Side-chain changes in a minibinder directed at 4-oxalocrotonate tautomerase

The target, bacterial 4-oxalocrotonate tautomerase, had the sequence: MPLTVIATQGIFTPENEKKVVPELSALMLRLHGLAGNKFMTPVVIGHLNLVSPDLIFSGGTQVSAVFIEWKVPSFGFSSQQILNDYVKEATDIVVQLSNSTLSRKNVFVNVVHAVDGSWGIHGKAYNNVELIEAVKADVAY

The starting design, a 63-residue minibinder, had the sequence: SKEERKKKLKEKVEKFLKKYKEKYSDDPEKREKLAKFLGIILNKYIKEGDAEEVDKVMKIYEN

Predicted starting complex, target first:
């Protein structure tokens, strides 16, 4: 379940850069009841991409910003309530990790649902049923 | 009706979740996590009116 974070370089300290993906990943797992699940924990993979301050724009105006994108099965983030909770708490996390130098106005979150059966993990394509079975089994692949 | 089918699915799911939570009464943390995850999945399929998918998920988690 890929997490992509794009952020303006320099808004996080080097120490806080290392916390961005882990904290955003832990939030997703917790809100889905998956914290500590032995299958899903390693499957939630992510990366932080740092972009020059000169190369991020909002409506043509140069800004500092953070973009958070999840690619998940159709049952991930599947209610407006879980989306609202994630967006609120994820925004709080990245603003806090920026030592409050990042404006909340410049935090963007979106979710992309993958087609069923398109999750290639360890060389196997999982569909939703197979993912749910793997979560229930609660063992590392 | 579509709404009547959703209501019946919702009642079926609520009964299933109650029984499933009782199975883990000695492990409150596991009970809460499983209930949250299952609730998310099952509520999606209830909203979609997908009785077949509800049944598949229930079968996975039955003993």
């Amino acid at each position: 379940m890929p997490l992509t974070v794009i952020a303006t370089q320099g808004i996080f300290t080097p120490e806080n850069e290392k916390k961005v993906v882990p904290e955003l990943s832990a939030l997703m797992l917790r809100l889905h009841g998956l914290a500590g699940n032995k299958f899903m924990t390693p499957v939630v993979i992510g990366h932080l991409n740092l972009v020059s301050p000169d190369l991020i724009f909002s409506g043509g105006t140069q800004v500092s910003a953070v973009f958070i994108e999840w690619k998940v099965p159709s049952f991930g983030f599947s209610s407006q309530q879980i989306l609202n909770d994630y967006v609120k708490e994820a925004t709080d996390i990245v603003v806090q990790l920026s030592n409050s130098t990042l404006s909340r106005k410049n935090v963007f979150v979106n979710v992309v649902h993958a087609v069923d059966g398109s999750w290639g993990i360890h060389g196997k394509a999982y569909n939703n049923v197979e993912l749910i079975e793997a979560v229930k089994a609660d063992v590392a692949y | 009706s579509k709404e009547e089918r959703k209501k019946k699915l919702k009642e079926k799911v609520e009964k299933f979740l109650k029984k499933y939570k009782e199975k883990y009464s000695d492990d409150p943390e596991k009970r809460e996590k499983l209930a949250k995850f299952l609730g998310i999945i099952l509520n999606k399929y209830i909203k979609e009116g997908d009785a077949e998918e509800v049944d598949k998920v229930m079968k996975i988690y039955e003993n």

The binder's second helix lay across target residues Leu31 to Ala35 and a loop carrying Ser74, Phe75 and Ser78, while its third helix met a target helix at Ile132, Glu133 and Lys136. All structures were computer models, and all binding outcomes were predicted from them rather than measured.

Once F37L was introduced, the predicted interaction weakened greatly. Phe37, in the binder's second helix, had rested against target Leu34, Phe75 and Val135. Leucine is also hydrophobic but lacks the broad ring, which may have mattered here, although the variant could not be placed reliably on the target.

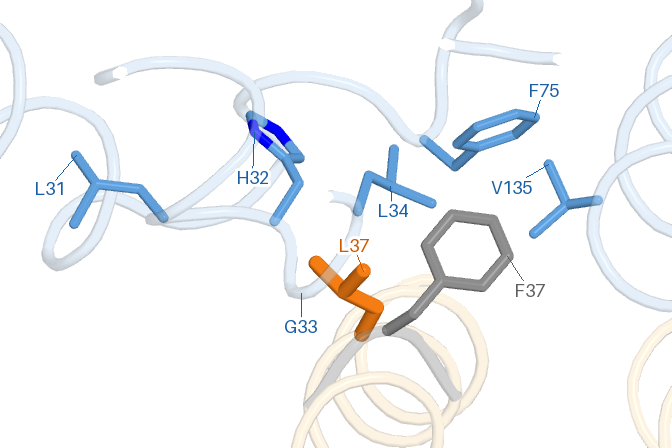
F37L overlaid on the earlier pose near target Leu34, Phe75 and Val135, with the old side chain gray, the new one orange and target residues blue. In every panel, a dashed line is a polar contact in that particular model; a bond that most other predictions lack is treated as absent in the text.

What happened to modelled binding with E62D was that it stayed put. Neither glutamate nor the shorter aspartate, near the end of the binder's third helix, made lasting contact with the target.

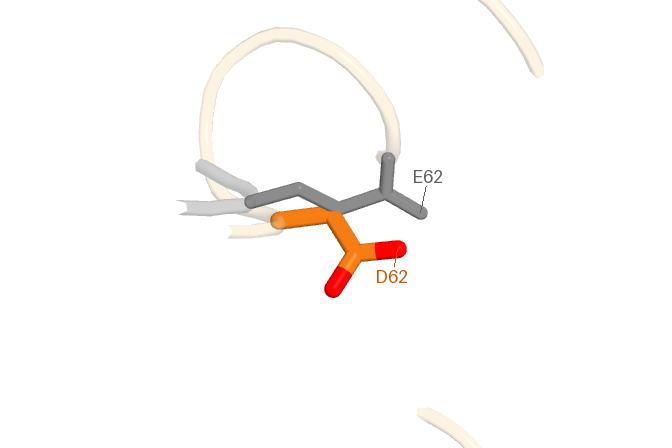
E62D, with no target residue close enough to draw.

When K44S was introduced, the predicted verdict was impairment. Lys44 had extended from the binder's second helix to target Ser74, Phe75 and Ser78. Serine touched only Phe75, and was probably too short to cover this loop.

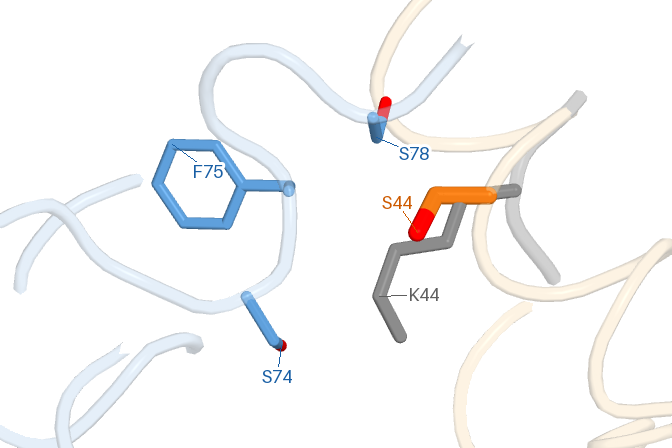
K44S beside target Ser74, Phe75 and Ser78.

The short version for K36L was likely no change in binding. Lys36, also in the second helix, had lain against target Leu31 and Gly33, whereas leucine met His32 and Gly33. Nonpolar contact apparently sufficed without the positive charge.

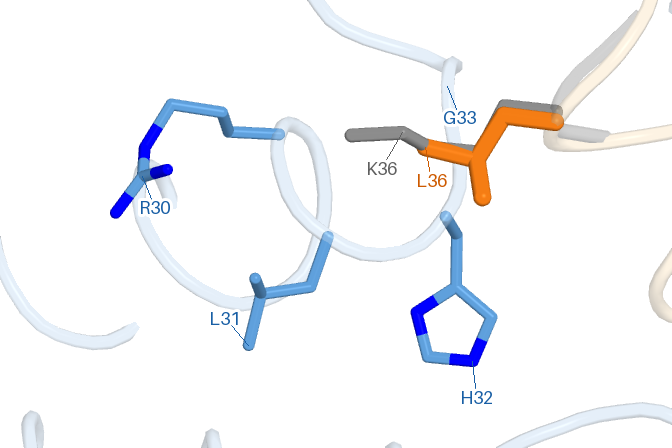
K36L beside target Arg30 to Gly33.

Once K36E was introduced, the computed interaction weakened. Glutamate kept the contact with target Gly33 but lost Leu31. Since leucine had been tolerated, the likelier cause was reduced packing or a negative charge near backbone carbonyls, rather than the missing positive charge.

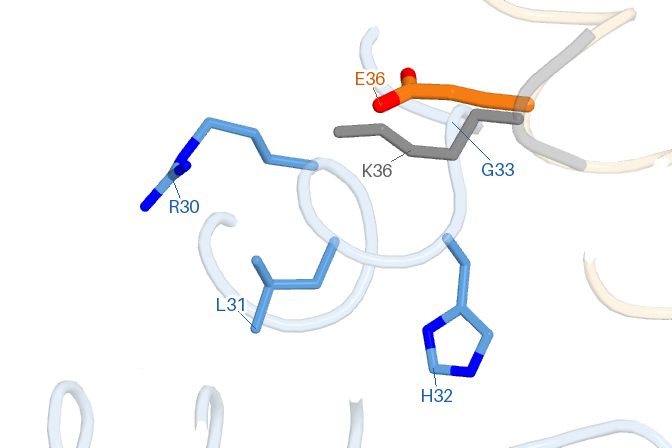
K36E beside target Arg30 to Gly33.

With K44Y, predicted binding went up. Tyrosine retained lysine's contacts with target Ser74, Phe75 and Ser78 and added a hydrogen bond to Ser74, although binder Ile60 lost its backbone hydrogen bond to target Lys136. A ring tipped with a hydroxyl plausibly suited a loop that is part aromatic and part polar. This variant became the best design so far, and Tyr44 was carried forward.

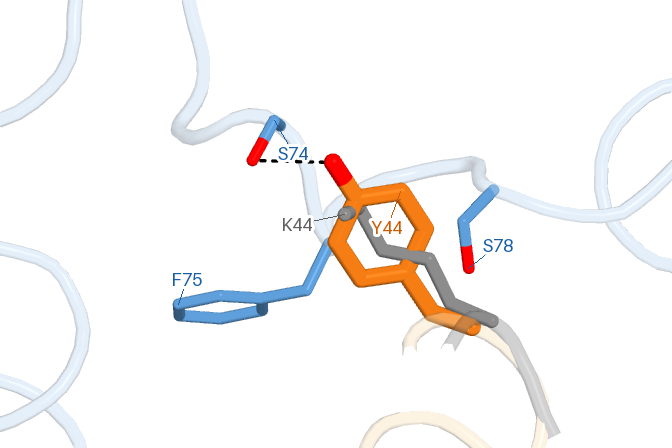
K44Y beside target Ser74, Phe75 and Ser78.

When S25K was introduced, the modelled verdict was no change. This position lay in a binder loop, where neither serine nor lysine engaged the target steadily.

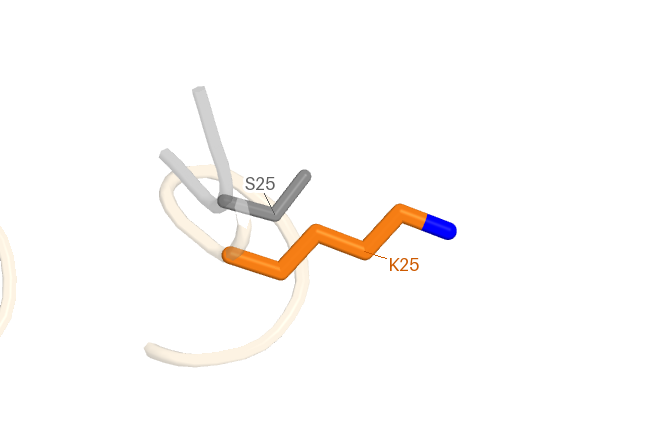
S25K, with no target residue within drawing range.

For F37M, the short version was likely much worse binding. Methionine kept the contact with target Leu34 and reached His32, but gave up Phe75 and Val135. A narrow, flexible chain seemed a poor substitute for the ring between these hydrophobic residues.

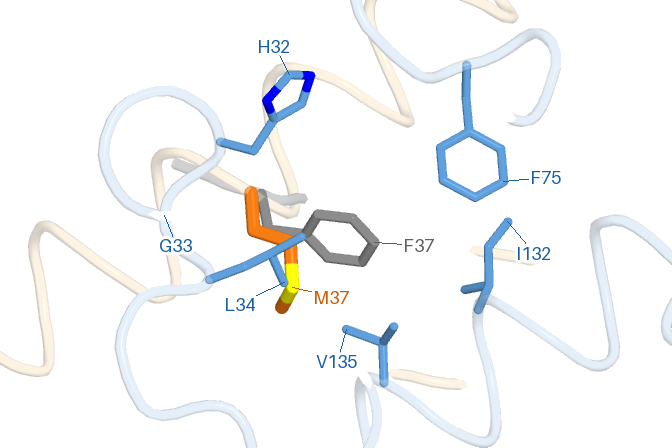
F37M among target His32, Leu34, Phe75 and Val135.

Once L17F was introduced, the predicted interaction persisted essentially unaltered. Neither side chain, in the binder's first helix, had steady contact with the target. Elsewhere, binder Lys36 gained a hydrogen bond to the backbone of target Arg30 and Ile60 recovered its bond to target Lys136, without evident benefit.

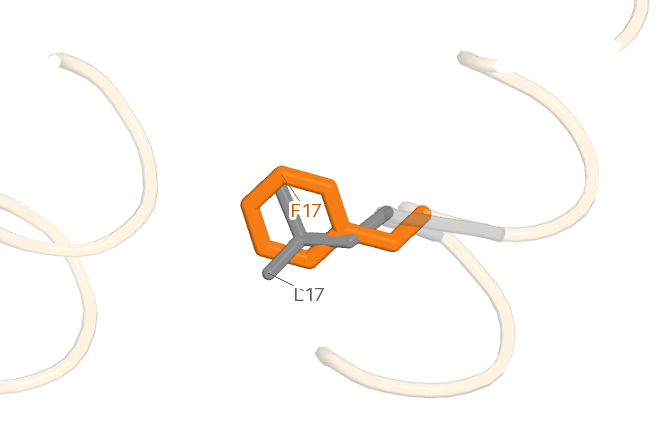
L17F, with no target residue near enough to show.

What happened to computed binding with E53T was that it fell steeply. Glu53, in the binder's third helix, had only grazed target Val129, and threonine made no lasting contact. So small a loss did not explain the result. Threonine's branched side chain may have unsettled the helix.

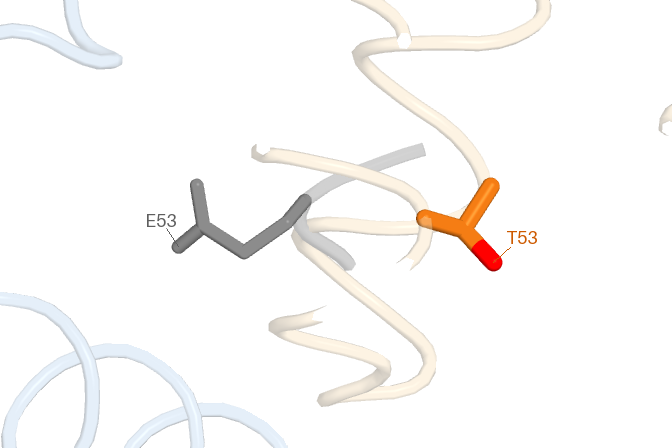
E53T, with the old binder overlaid on the new pose and no target residue close enough to draw.

When Y44R was introduced, the predicted verdict was severe impairment. Arginine still lay against target Ser74 and Ser78 but lost both the Phe75 contact and the hydrogen bond to Ser74. The return of binder Ile60's backbone bond to target Lys136 did not compensate. Together with the lysine and serine results, this suggested that length alone could not match tyrosine's ring and hydroxyl.

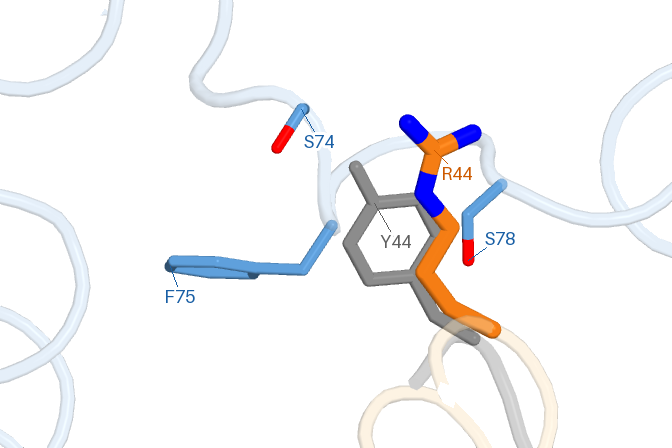
Y44R beside target Ser74, Phe75 and Ser78.

The short version for I41K was likely far worse binding. Ile41, in the binder's second helix, had sat against target Phe75 and Ile132, and the variant yielded no dependable pose. Burying a charge between these nonpolar residues would probably have been costly.

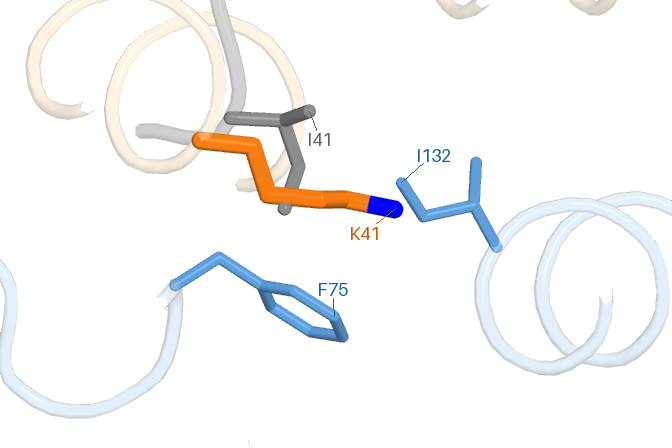
I41K beside target Phe75 and Ile132.

Once E53R was introduced, the modelled interaction remained much the same. Arginine settled against target Val129, as did binder Lys56, and binder Tyr61 gained a hydrogen bond to the backbone of target Ile132. The added contacts brought no clear advantage, but the tolerated charge reversal argued that threonine's penalty had not come from losing the acid.

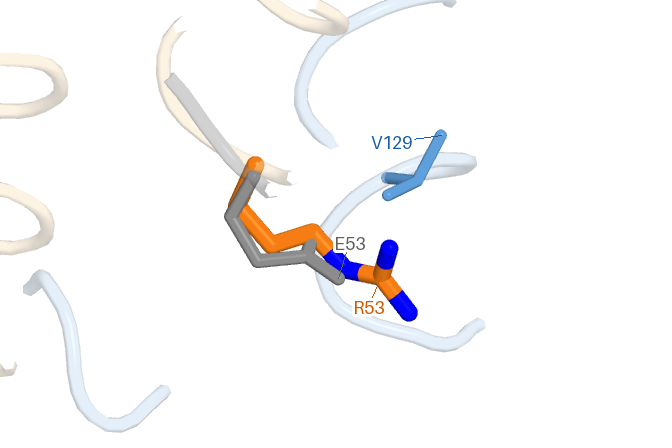
E53R beside target Val129.

With F37L, now made in the design carrying Tyr44, predicted binding stayed about level. Leucine touched only target Leu34, losing Phe75 and Val135, so the contacts did not account for this tolerance. The same change had been very damaging in the starting design, and Tyr44 may have secured the pose enough to absorb it. Phe37 was retained.

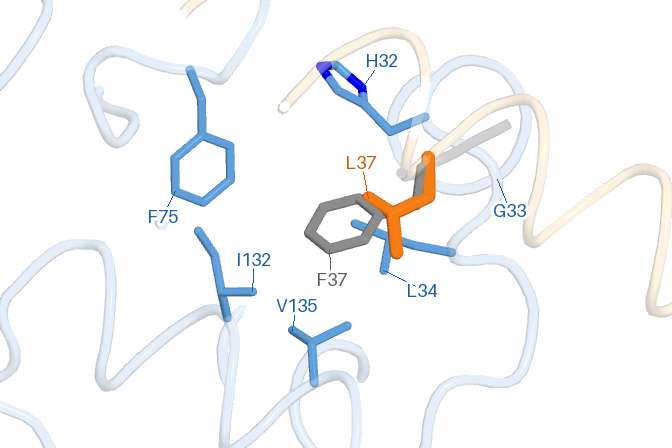
F37L among target Leu34, Phe75, Ile132 and Val135.

When I41V was introduced, the computed verdict was improvement. Valine, one carbon smaller, preserved the contacts with target Phe75 and Ile132. Binder Lys30 gained packing and a salt bridge with target Asp138, and binder Lys36 gained a hydrogen bond to the backbone of target Arg30. The smaller side chain may have let the helix seat more closely while keeping the patch nonpolar. This variant became the best design so far, carrying Val41 forward with Tyr44.

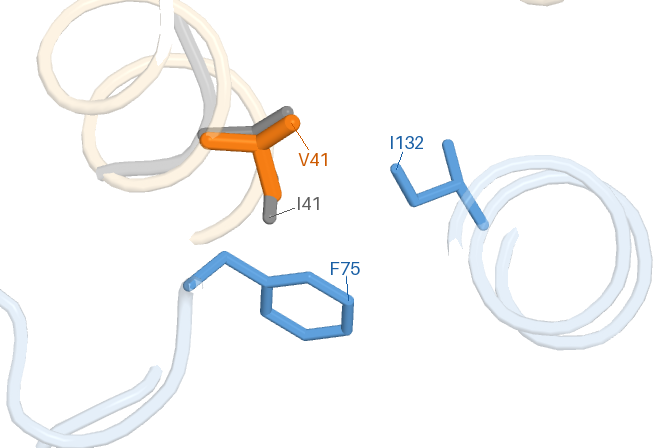
I41V beside target Phe75 and Ile132.

For F37M in this new background, the short version was again likely much worse binding. The binder's Phe37 now touched target Ile132 as well as Leu34, Phe75 and Val135, and with methionine no trustworthy pose emerged. Its flexibility may explain why it fared worse than leucine had alongside Tyr44.

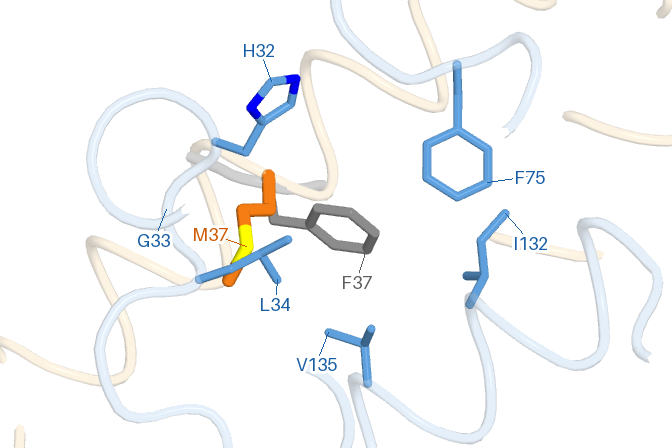
F37M overlaid on the earlier pose near target Leu34, Phe75, Ile132 and Val135.

Once F37K was introduced, the predicted interaction weakened greatly, and the binder's position on the target was left uncertain. Lysine both removed the ring and brought a charge to the hydrophobic cluster of target Leu34, Phe75, Ile132 and Val135, and either could have contributed.

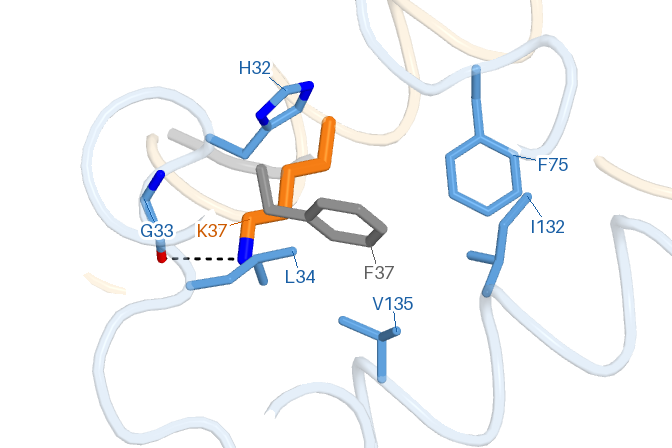
F37K among target Leu34, Phe75, Ile132 and Val135.

The best design overall was I41V+K44Y, which had a confidently modelled interface and was predicted to bind far better than the start. Its sequence was: SKEERKKKLKEKVEKFLKKYKEKYSDDPEKREKLAKFLGIVLNYYIKEGDAEEVDKVMKIYEN

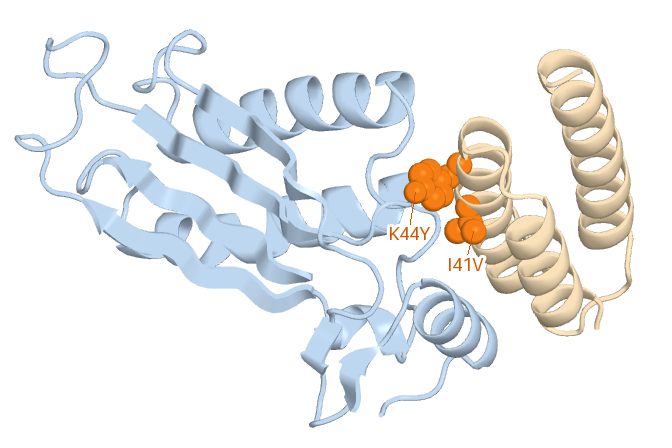
The final complex, with the target pale blue, the binder pale orange and the changed side chains of I41V+K44Y as orange spheres.

Against this target, the predictions favored a nonpolar center on the binder's second helix. Position 37 was best served by phenylalanine, spanning target Leu34, Phe75, Ile132 and Val135, with leucine tolerated in only one background. Position 41 favored a compact hydrophobic residue, valine over isoleucine, against Phe75 and Ile132. Position 44 favored tyrosine, which covered Phe75 and hydrogen-bonded to Ser74. Position 36 accepted lysine or leucine.

Around this center, the final model paired binder Lys30 with target Asp138 and Tyr45 with Asn128, while binder Lys33 and Lys47 bonded to the target backbone at Ala35 and Ser78. Binder Ile40 met target His32 and Ile82, and Val57, Ile60 and Tyr61 covered the target helix from Ile132 to Lys136, but none of these supporting positions was varied. The predictions disfavored lysine at binder positions 37 and 41, methionine at 37, serine or arginine at 44, glutamate at 36 and threonine at 53, and were indifferent to the changes tried at 17, 25 and 62.